The surface this nanobody covers on a bacterial DUF5615 domain-containing protein is made of two helical stretches and nearby loops, where charged side chains sit among nonpolar and aromatic ones. All structures and binding changes here are computer predictions, not measurements.

The target sequence: MTLAFYMDEHIHKSITIGLRQRGIDVITVQEDNYTGKADPIILERATELQRVIFTQDEDFLVLANRFQAQGIYFTGVIFAHQQDVTVGNCIRDLELIAQVCEPQDCMNCVQYLPL

The starting nanobody: QVQLVETGGGLVQPGGSLRLSCTASGFTFSDSQMNWVRQAPGKGLEWLSGILPYSGTTSYADSVKGRFTISRDNAKNTLYLQMNSLQPDDTAVYFCARSNTYSIRPSIEDMDYWGQGTQVTVSS

Structure prediction before any mutation:
């Protein structure tokens, strides 16, 4: 299976557009009609959809750590602190992850951008 | 130290109803997908129903859809199965199980914590 992403609500739409222009399978929380849902619901939904989350919300780091400690499977979280990245850096790094990682490489893991 | 304890099984006449309960300890119930699975005499394990912890989305096997209702109370760490219109082929041991993933159709292999089961017998 190829890696697919689930973009958190506040991710700049230029990142989503840029990834799609590169043929990467991406949907957003907004397109899925999950706008305004709490972070645990978003993580639950991403796992249901078999998509790795891209987020700038540190609450997902707390959730991921909790799931790791409890042995609960999740598809993976890719986190970028807003001040540490640009739109271009996010597109480049997410494309690289999609090229080199299989879904099971991201499973139950947190990855940080920039790479 | 993980414990899942099912109660509410018993003997019931065809067309009758039962409500099963499962109390959980030793893991974070409110983060966990919970499921009901049954094993009829001489048969394999059959997944019946699951409920996601955050959205509360429920799912059902075709064999029980419309007759069984799964629910949960996270404050009490308790999972429920309301079983209506019971038939003799619903006779089985019913297990409460946690899956280690979130899926509307989990496989039996995803169940990492199991209760001991409660017997349900539907007979004239």
């Amino acid at each position: 299976m190829t890696l697919a992403f689930y973009m958190d609500e506040h991710i700049h739409k230029s990142i989503t557009i840029g990834l799609r222009q590169r043929g990467i399978d991406v949907i957003t929380v907004q397109e899925d009609n999950y706008t305004g849902k709490a972070d645990p619901i978003i993580l639950e939904r991403a796992t249901e959809l078999q998509r790795v989350i891209f987020t700038q919300d540190e609450d997902f780091l707390v959730l991921a750590n909790r799931f790791q400690a409890q042995g609960i499977y999740f598809t993976g979280v890719i986190f970028a602190h807003q001040q540490d990245v640009t739109v271009g850096n996010c597109i480049r790094d997410l494309e690289l992850i999609a090229q080199v990682c299989e879904p099971q490489d991201c499973m139950n893991c947190v990855q940080y951008l920039p790479l | 130290q993980v414990q899942l304890v099912e109660t509410g099984g018993g003997l019931v006449q065809p067309g009758g109803s039962l409500r099963l309960s499962c109390t959980a300890s030793g893991f974070t119930f409110s983060d966990s997908q919970m499921n009901w699975v049954r094993q009829a005499p001489g048969k394999g394990l059959e997944w019946l129903s699951g409920i996601l912890p955050y959205s509360g989305t429920t799912s059902y096997a075709d064999s029980v859809k419309g007759r069984f209702t799964i629910s949960r109370d996270n404050a009490k760490n308790t999972l429920y199965l309301q079983m209506n219109s019971l038939q003799p082929d619903d006779t089985a041991v019913y297990f409460c199980a946690r899956s280690n993933t979130y899926s509307i159709r989990p496989s039996i292999e995803d169940m990492d914590y199991w209760g001991q089961g409660t017997q349900v017998t539907v007979s004239s």

Numbering runs sequentially along each chain, not by an antibody scheme. Each design makes one swap in the reference, the best nanobody so far.

## Arginine at position 57

The binder's T57, in CDR2, has no steady contact with the target. What does T57R do to affinity? It raises predicted affinity by a wide margin, and this design becomes the reference.

R57 forms a salt bridge with the target's E48, and the binder's Y54 gains a hydrogen bond to target R66. The longer, positive side chain probably earns enough from reaching E48 to outweigh the like charge of target R45 nearby.

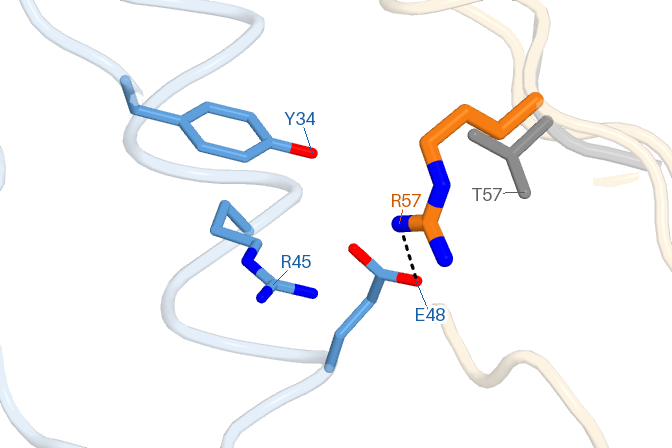
T57R near target Y34, R45 and E48, with the old side chain gray, the new one orange and target residues blue. These views use one predicted model apiece and draw its polar contacts as dashes; the text goes by what most predictions agree on, which may be fewer bonds.

## Phenylalanine at position 54

Y54, also in CDR2, rests against target P40, I41, E44 and F67, with a hydrogen bond to R66 and a backbone hydrogen bond to E44. Could Y54F weaken the interaction? Unlikely; it is predicted to strengthen it, and the swap is kept.

F54 loses the bond to R66 but retains everything else. This largely nonpolar patch seems to prefer a plain ring, perhaps because a hydroxyl is costly to pull out of water.

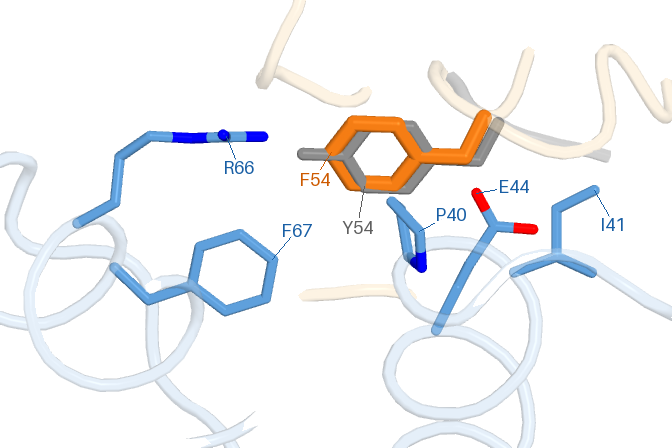
Y54F among target P40, I41, E44, R66 and F67.

## Aspartate at position 53

The neighboring P53 only grazes target E44. Is P53D neutral as far as binding goes? No, it is predicted to be highly detrimental, so proline stays.

The variant cannot be placed reliably on the target, leaving no contacts to interpret. Proline may hold CDR2 in shape, and an acid near E44 could add repulsion.

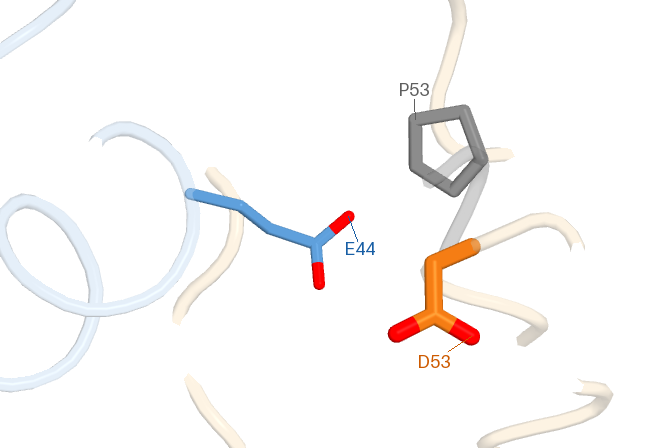
P53D laid onto the reference's pose, beside target E44.

## Aspartate at position 52

L52 in CDR2 leans on target E44. Would L52D be a step backward? Yes, modelled binding worsens sharply, and the swap is dropped.

No trustworthy bound arrangement emerges. A plausible reading is that the swap removes useful nonpolar bulk while setting one negative charge against another.

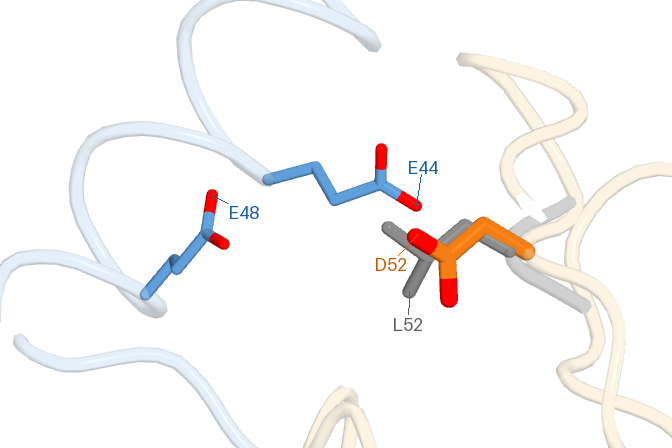
L52D with target E44 and E48.

## Arginine at position 101

In CDR3, T101 lightly brushes target T47 and Y73. If we need a binder at least as good as the reference, does T101R clear that bar? Yes, it roughly matches it in the prediction, though it does not replace it.

R101 settles against Y73, while the binder's N100 stops packing there. One contact may simply be traded for another.

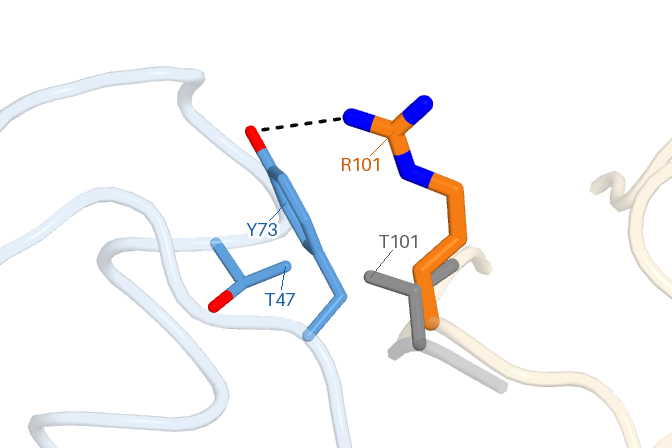
T101R beside target T47 and Y73.

## Glutamine at position 100

N100 in CDR3 lies against target Y73, and their backbones share a hydrogen bond. What does N100Q do to affinity? It leaves computed affinity about the same, and the reference stands.

Q100 keeps the backbone bond, while packing against Y73 passes to the binder's T101. A longer neutral amide apparently adds little.

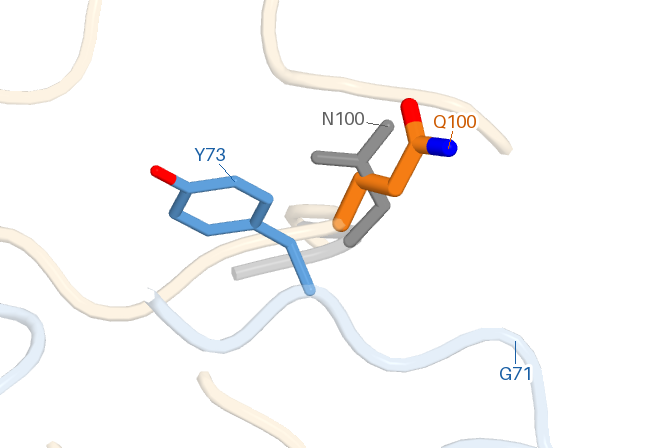
N100Q near target G71 and Y73.

## Arginine at position 100

N100R puts a positive charge at the same spot beside target Y73. Could it weaken the interaction? Probably not; binding is expected to strengthen, and R100 joins the reference.

The backbone bond survives, the packing between position 100 and Y73 is lost, and the binder's D31 now presses against target Q70. These contacts do not clearly explain the gain. Since glutamine makes no difference, arginine's charge or greater reach may matter.

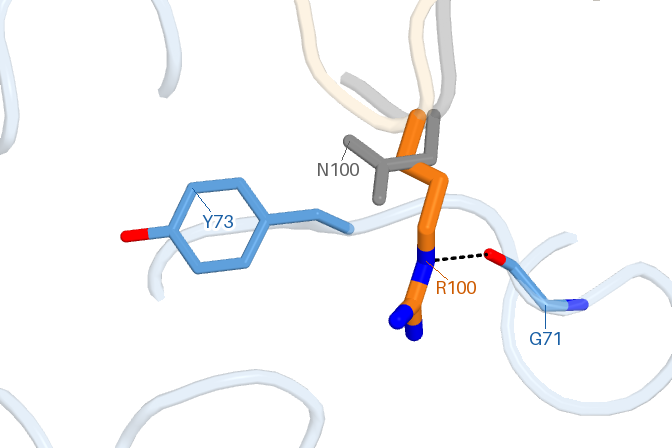
N100R near target G71 and Y73.

## Arginine at position 53

Back in CDR2, P53 makes only glancing contact with target E44. Is P53R a neutral change? No, predicted binding suffers badly, and the swap is discarded.

There is no dependable model of the complex. With both charges failing here, the likelier cause is the loss of proline, whose small, rigid ring may position the binder residues on either side.

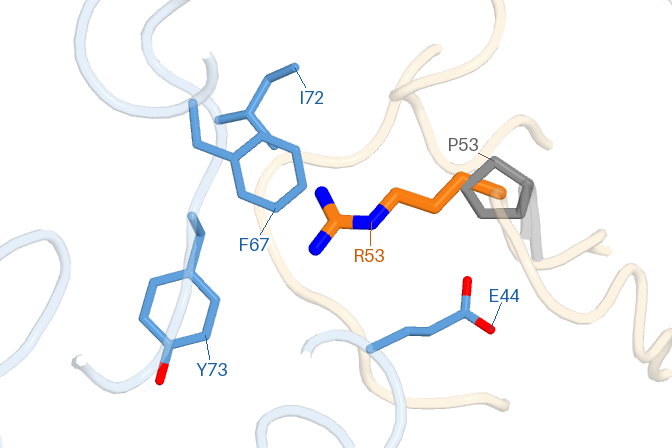
P53R with target E44, F67, I72 and Y73.

## Phenylalanine at position 102

Y102 in CDR3 nestles against target E44, T47, F67 and I72. Would Y102F be a step backward? No, it is a predicted step forward, and it becomes the reference.

F102 touches the same residues, so the contacts alone do not account for the improvement. As at position 54, a ring without a hydroxyl probably sits more comfortably among nonpolar neighbors.

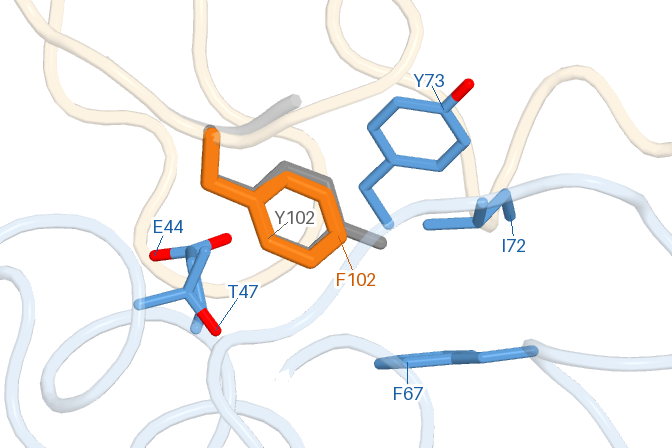
Y102F among target E44, T47, F67, I72 and Y73.

## Glycine at position 102

F102G removes the side chain that meets target E44, T47, F67 and I72. Is this design at least as good as the reference? No, its computed binding falls far short, so F102 stays.

G102 merely skims target T47, E48 and Y73. The binder also loses R98's hydrogen bond to target Q70 and R100's backbone bond to Y73, suggesting that the ring anchors the surrounding loop.

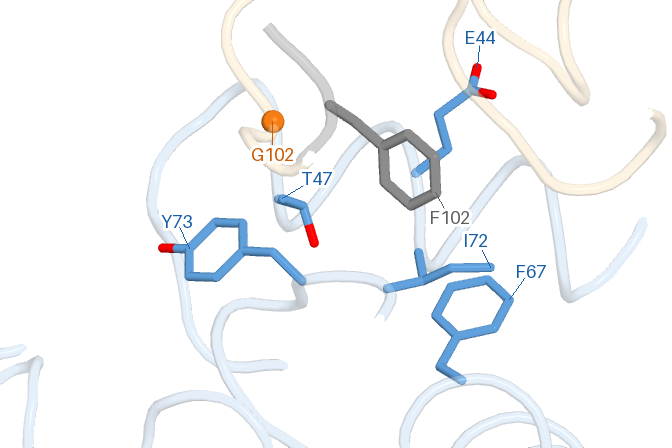
F102G with target E44, T47, F67, I72 and Y73.

## Serine at position 102

F102S replaces that same well-packed ring with a small polar group. What does it do to affinity? It lowers predicted affinity steeply and is not kept.

S102 still meets target E44 and T47 but not F67 or I72, and the binder's T28 stops packing against target Q70. Together with glycine, this points to a need for a large nonpolar side chain.

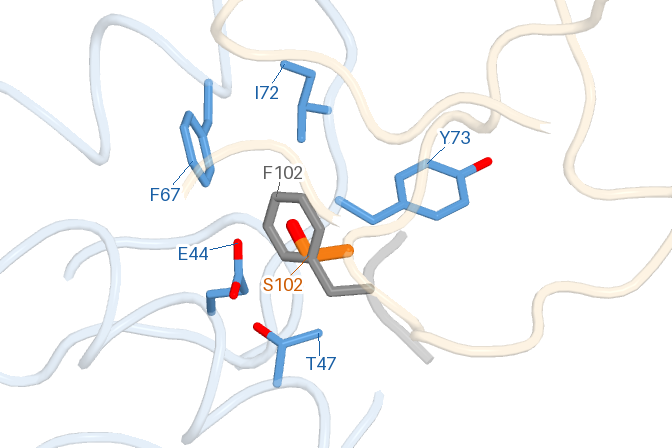
F102S with target E44, T47, F67, I72 and Y73.

## Asparagine at position 104

I104 in CDR3 only just reaches target E48. Could I104N weaken the interaction? Unlikely; modelled binding stays similar, and the reference is unchanged.

N104 has no lasting contact with the target. The isoleucine's light touch probably contributes little, leaving little to lose.

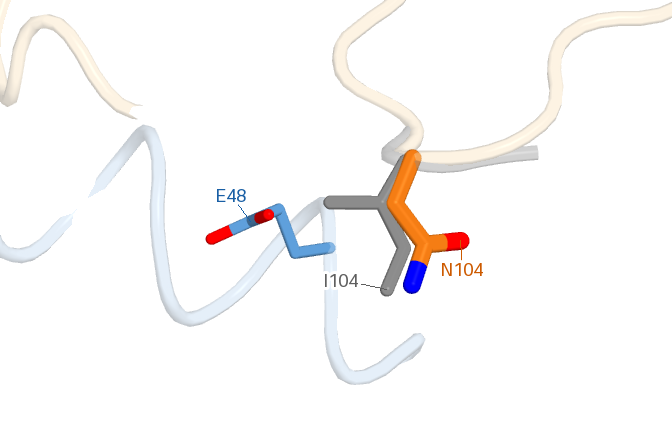
I104N near target E48.

## Asparagine at position 98

R98 in CDR3 donates a hydrogen bond to the backbone of target Q70. Is R98N neutral for binding? Yes, it is predicted to be about neutral, and the reference keeps R98.

The shorter N98 makes no steady target contact, and the binder's T28 also loses its hydrogen bond to Q70. These bonds seem dispensable, perhaps because water can replace them.

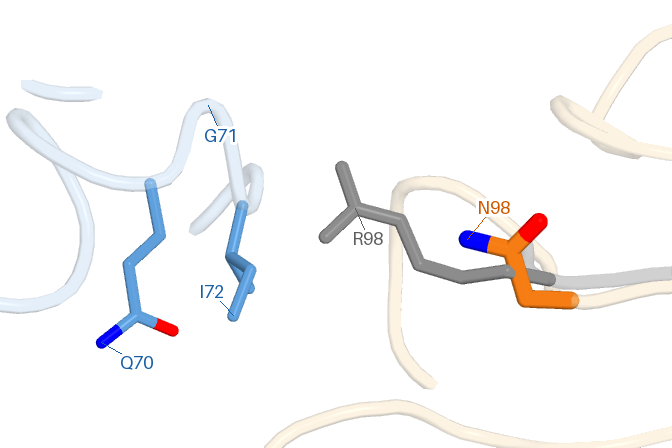
R98N beside target Q70, G71 and I72.

## Glycine at position 52

L52G strips away the CDR2 side chain that rests on target E44. Would that set the binder back? Yes, predicted binding is much worse, and leucine stays.

The variant finds no convincing position on the target. Glycine adds no charge, so repulsion cannot explain both results at this position. Losing leucine's bulk, against E44 or within the nanobody, is the likelier common cause.

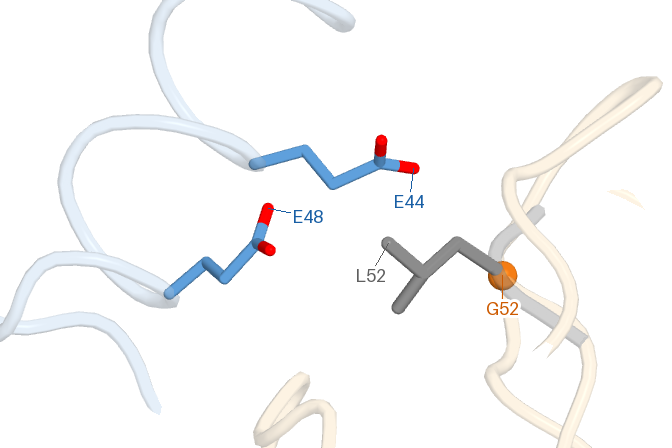
L52G laid onto the reference's pose, with target E44 and E48.

## Histidine at position 54

F54 in CDR2 covers target P40, I41, E44 and F67 and has a backbone hydrogen bond to E44. Does F54H at least match the reference? No, it falls well short in predicted binding and is set aside.

H54 keeps these contacts except the one with F67, and the binder's R98 loses its bond to target Q70. That bond looks expendable in R98N, so the smaller, more polar ring is the likelier problem.

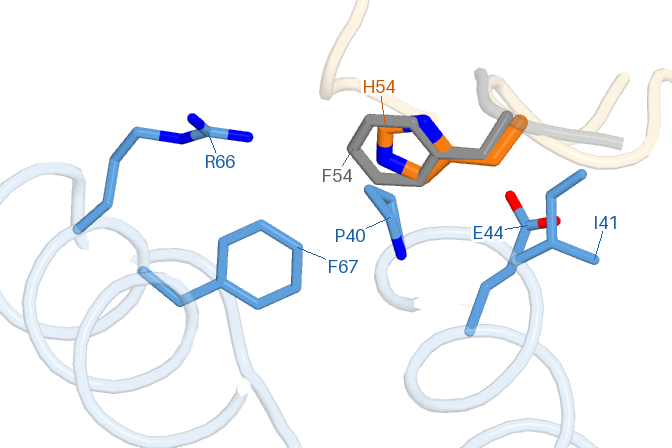
F54H among target P40, I41, E44, R66 and F67.

## Asparagine at position 31

D31 in CDR1 forms a salt bridge with target R66. What does D31N do to affinity? It greatly lowers computed affinity, so aspartate remains.

N31 hydrogen-bonds to target Q70 instead, and the binder's R98 loses its bond to that residue's backbone. Asparagine is nearly the same size as aspartate, which suggests that the negative charge is what counts.

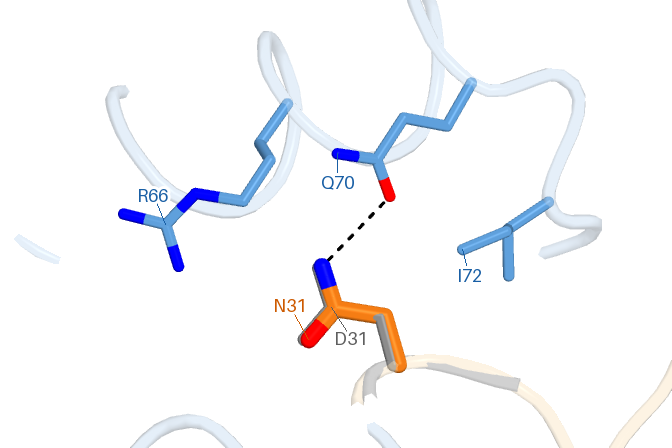
D31N near target R66, Q70 and I72.

## What the target wants

The best design carries Y54F+T57R+N100R+Y102F. It is predicted to bind far better than the starting nanobody, with a confidently modelled interface.

Its sequence: QVQLVETGGGLVQPGGSLRLSCTASGFTFSDSQMNWVRQAPGKGLEWLSGILPFSGRTSYADSVKGRFTISRDNAKNTLYLQMNSLQPDDTAVYFCARSRTFSIRPSIEDMDYWGQGTQVTVSS

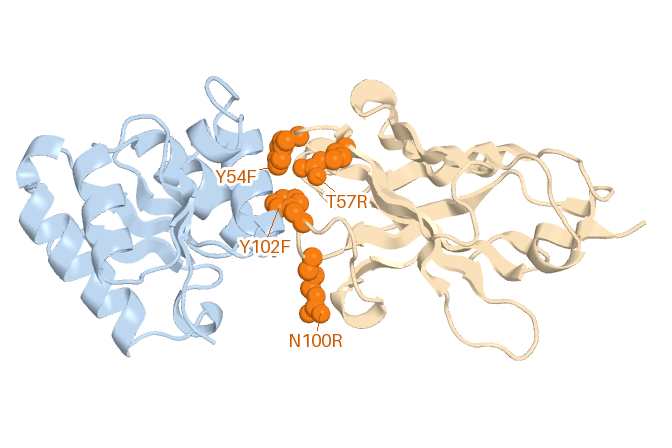
The whole final complex, with the target pale blue, the binder pale orange and side chains that differ from the start as orange spheres.

The predictions favor two nonpolar aromatic rings on the binder: F54 against target P40, I41, E44 and F67, and F102 against target E44, T47, F67 and I72. Phenylalanine outperforms tyrosine at both. Around these rings they favor complementary charges, with binder D31 facing target R66 and binder R57 facing target E48. Arginine is also preferred at binder position 100, which bonds to the backbone of target Y73 and lies against that residue in the final model.

The predictions argue against a smaller, more polar ring at binder position 54, a small residue at 102 or removing the charge at 31. They also favor leaving L52 and P53 alone, despite their modest contacts. Binder positions 98, 101 and 104 each tolerate the one swap tried, making them the likeliest places to have room for variation.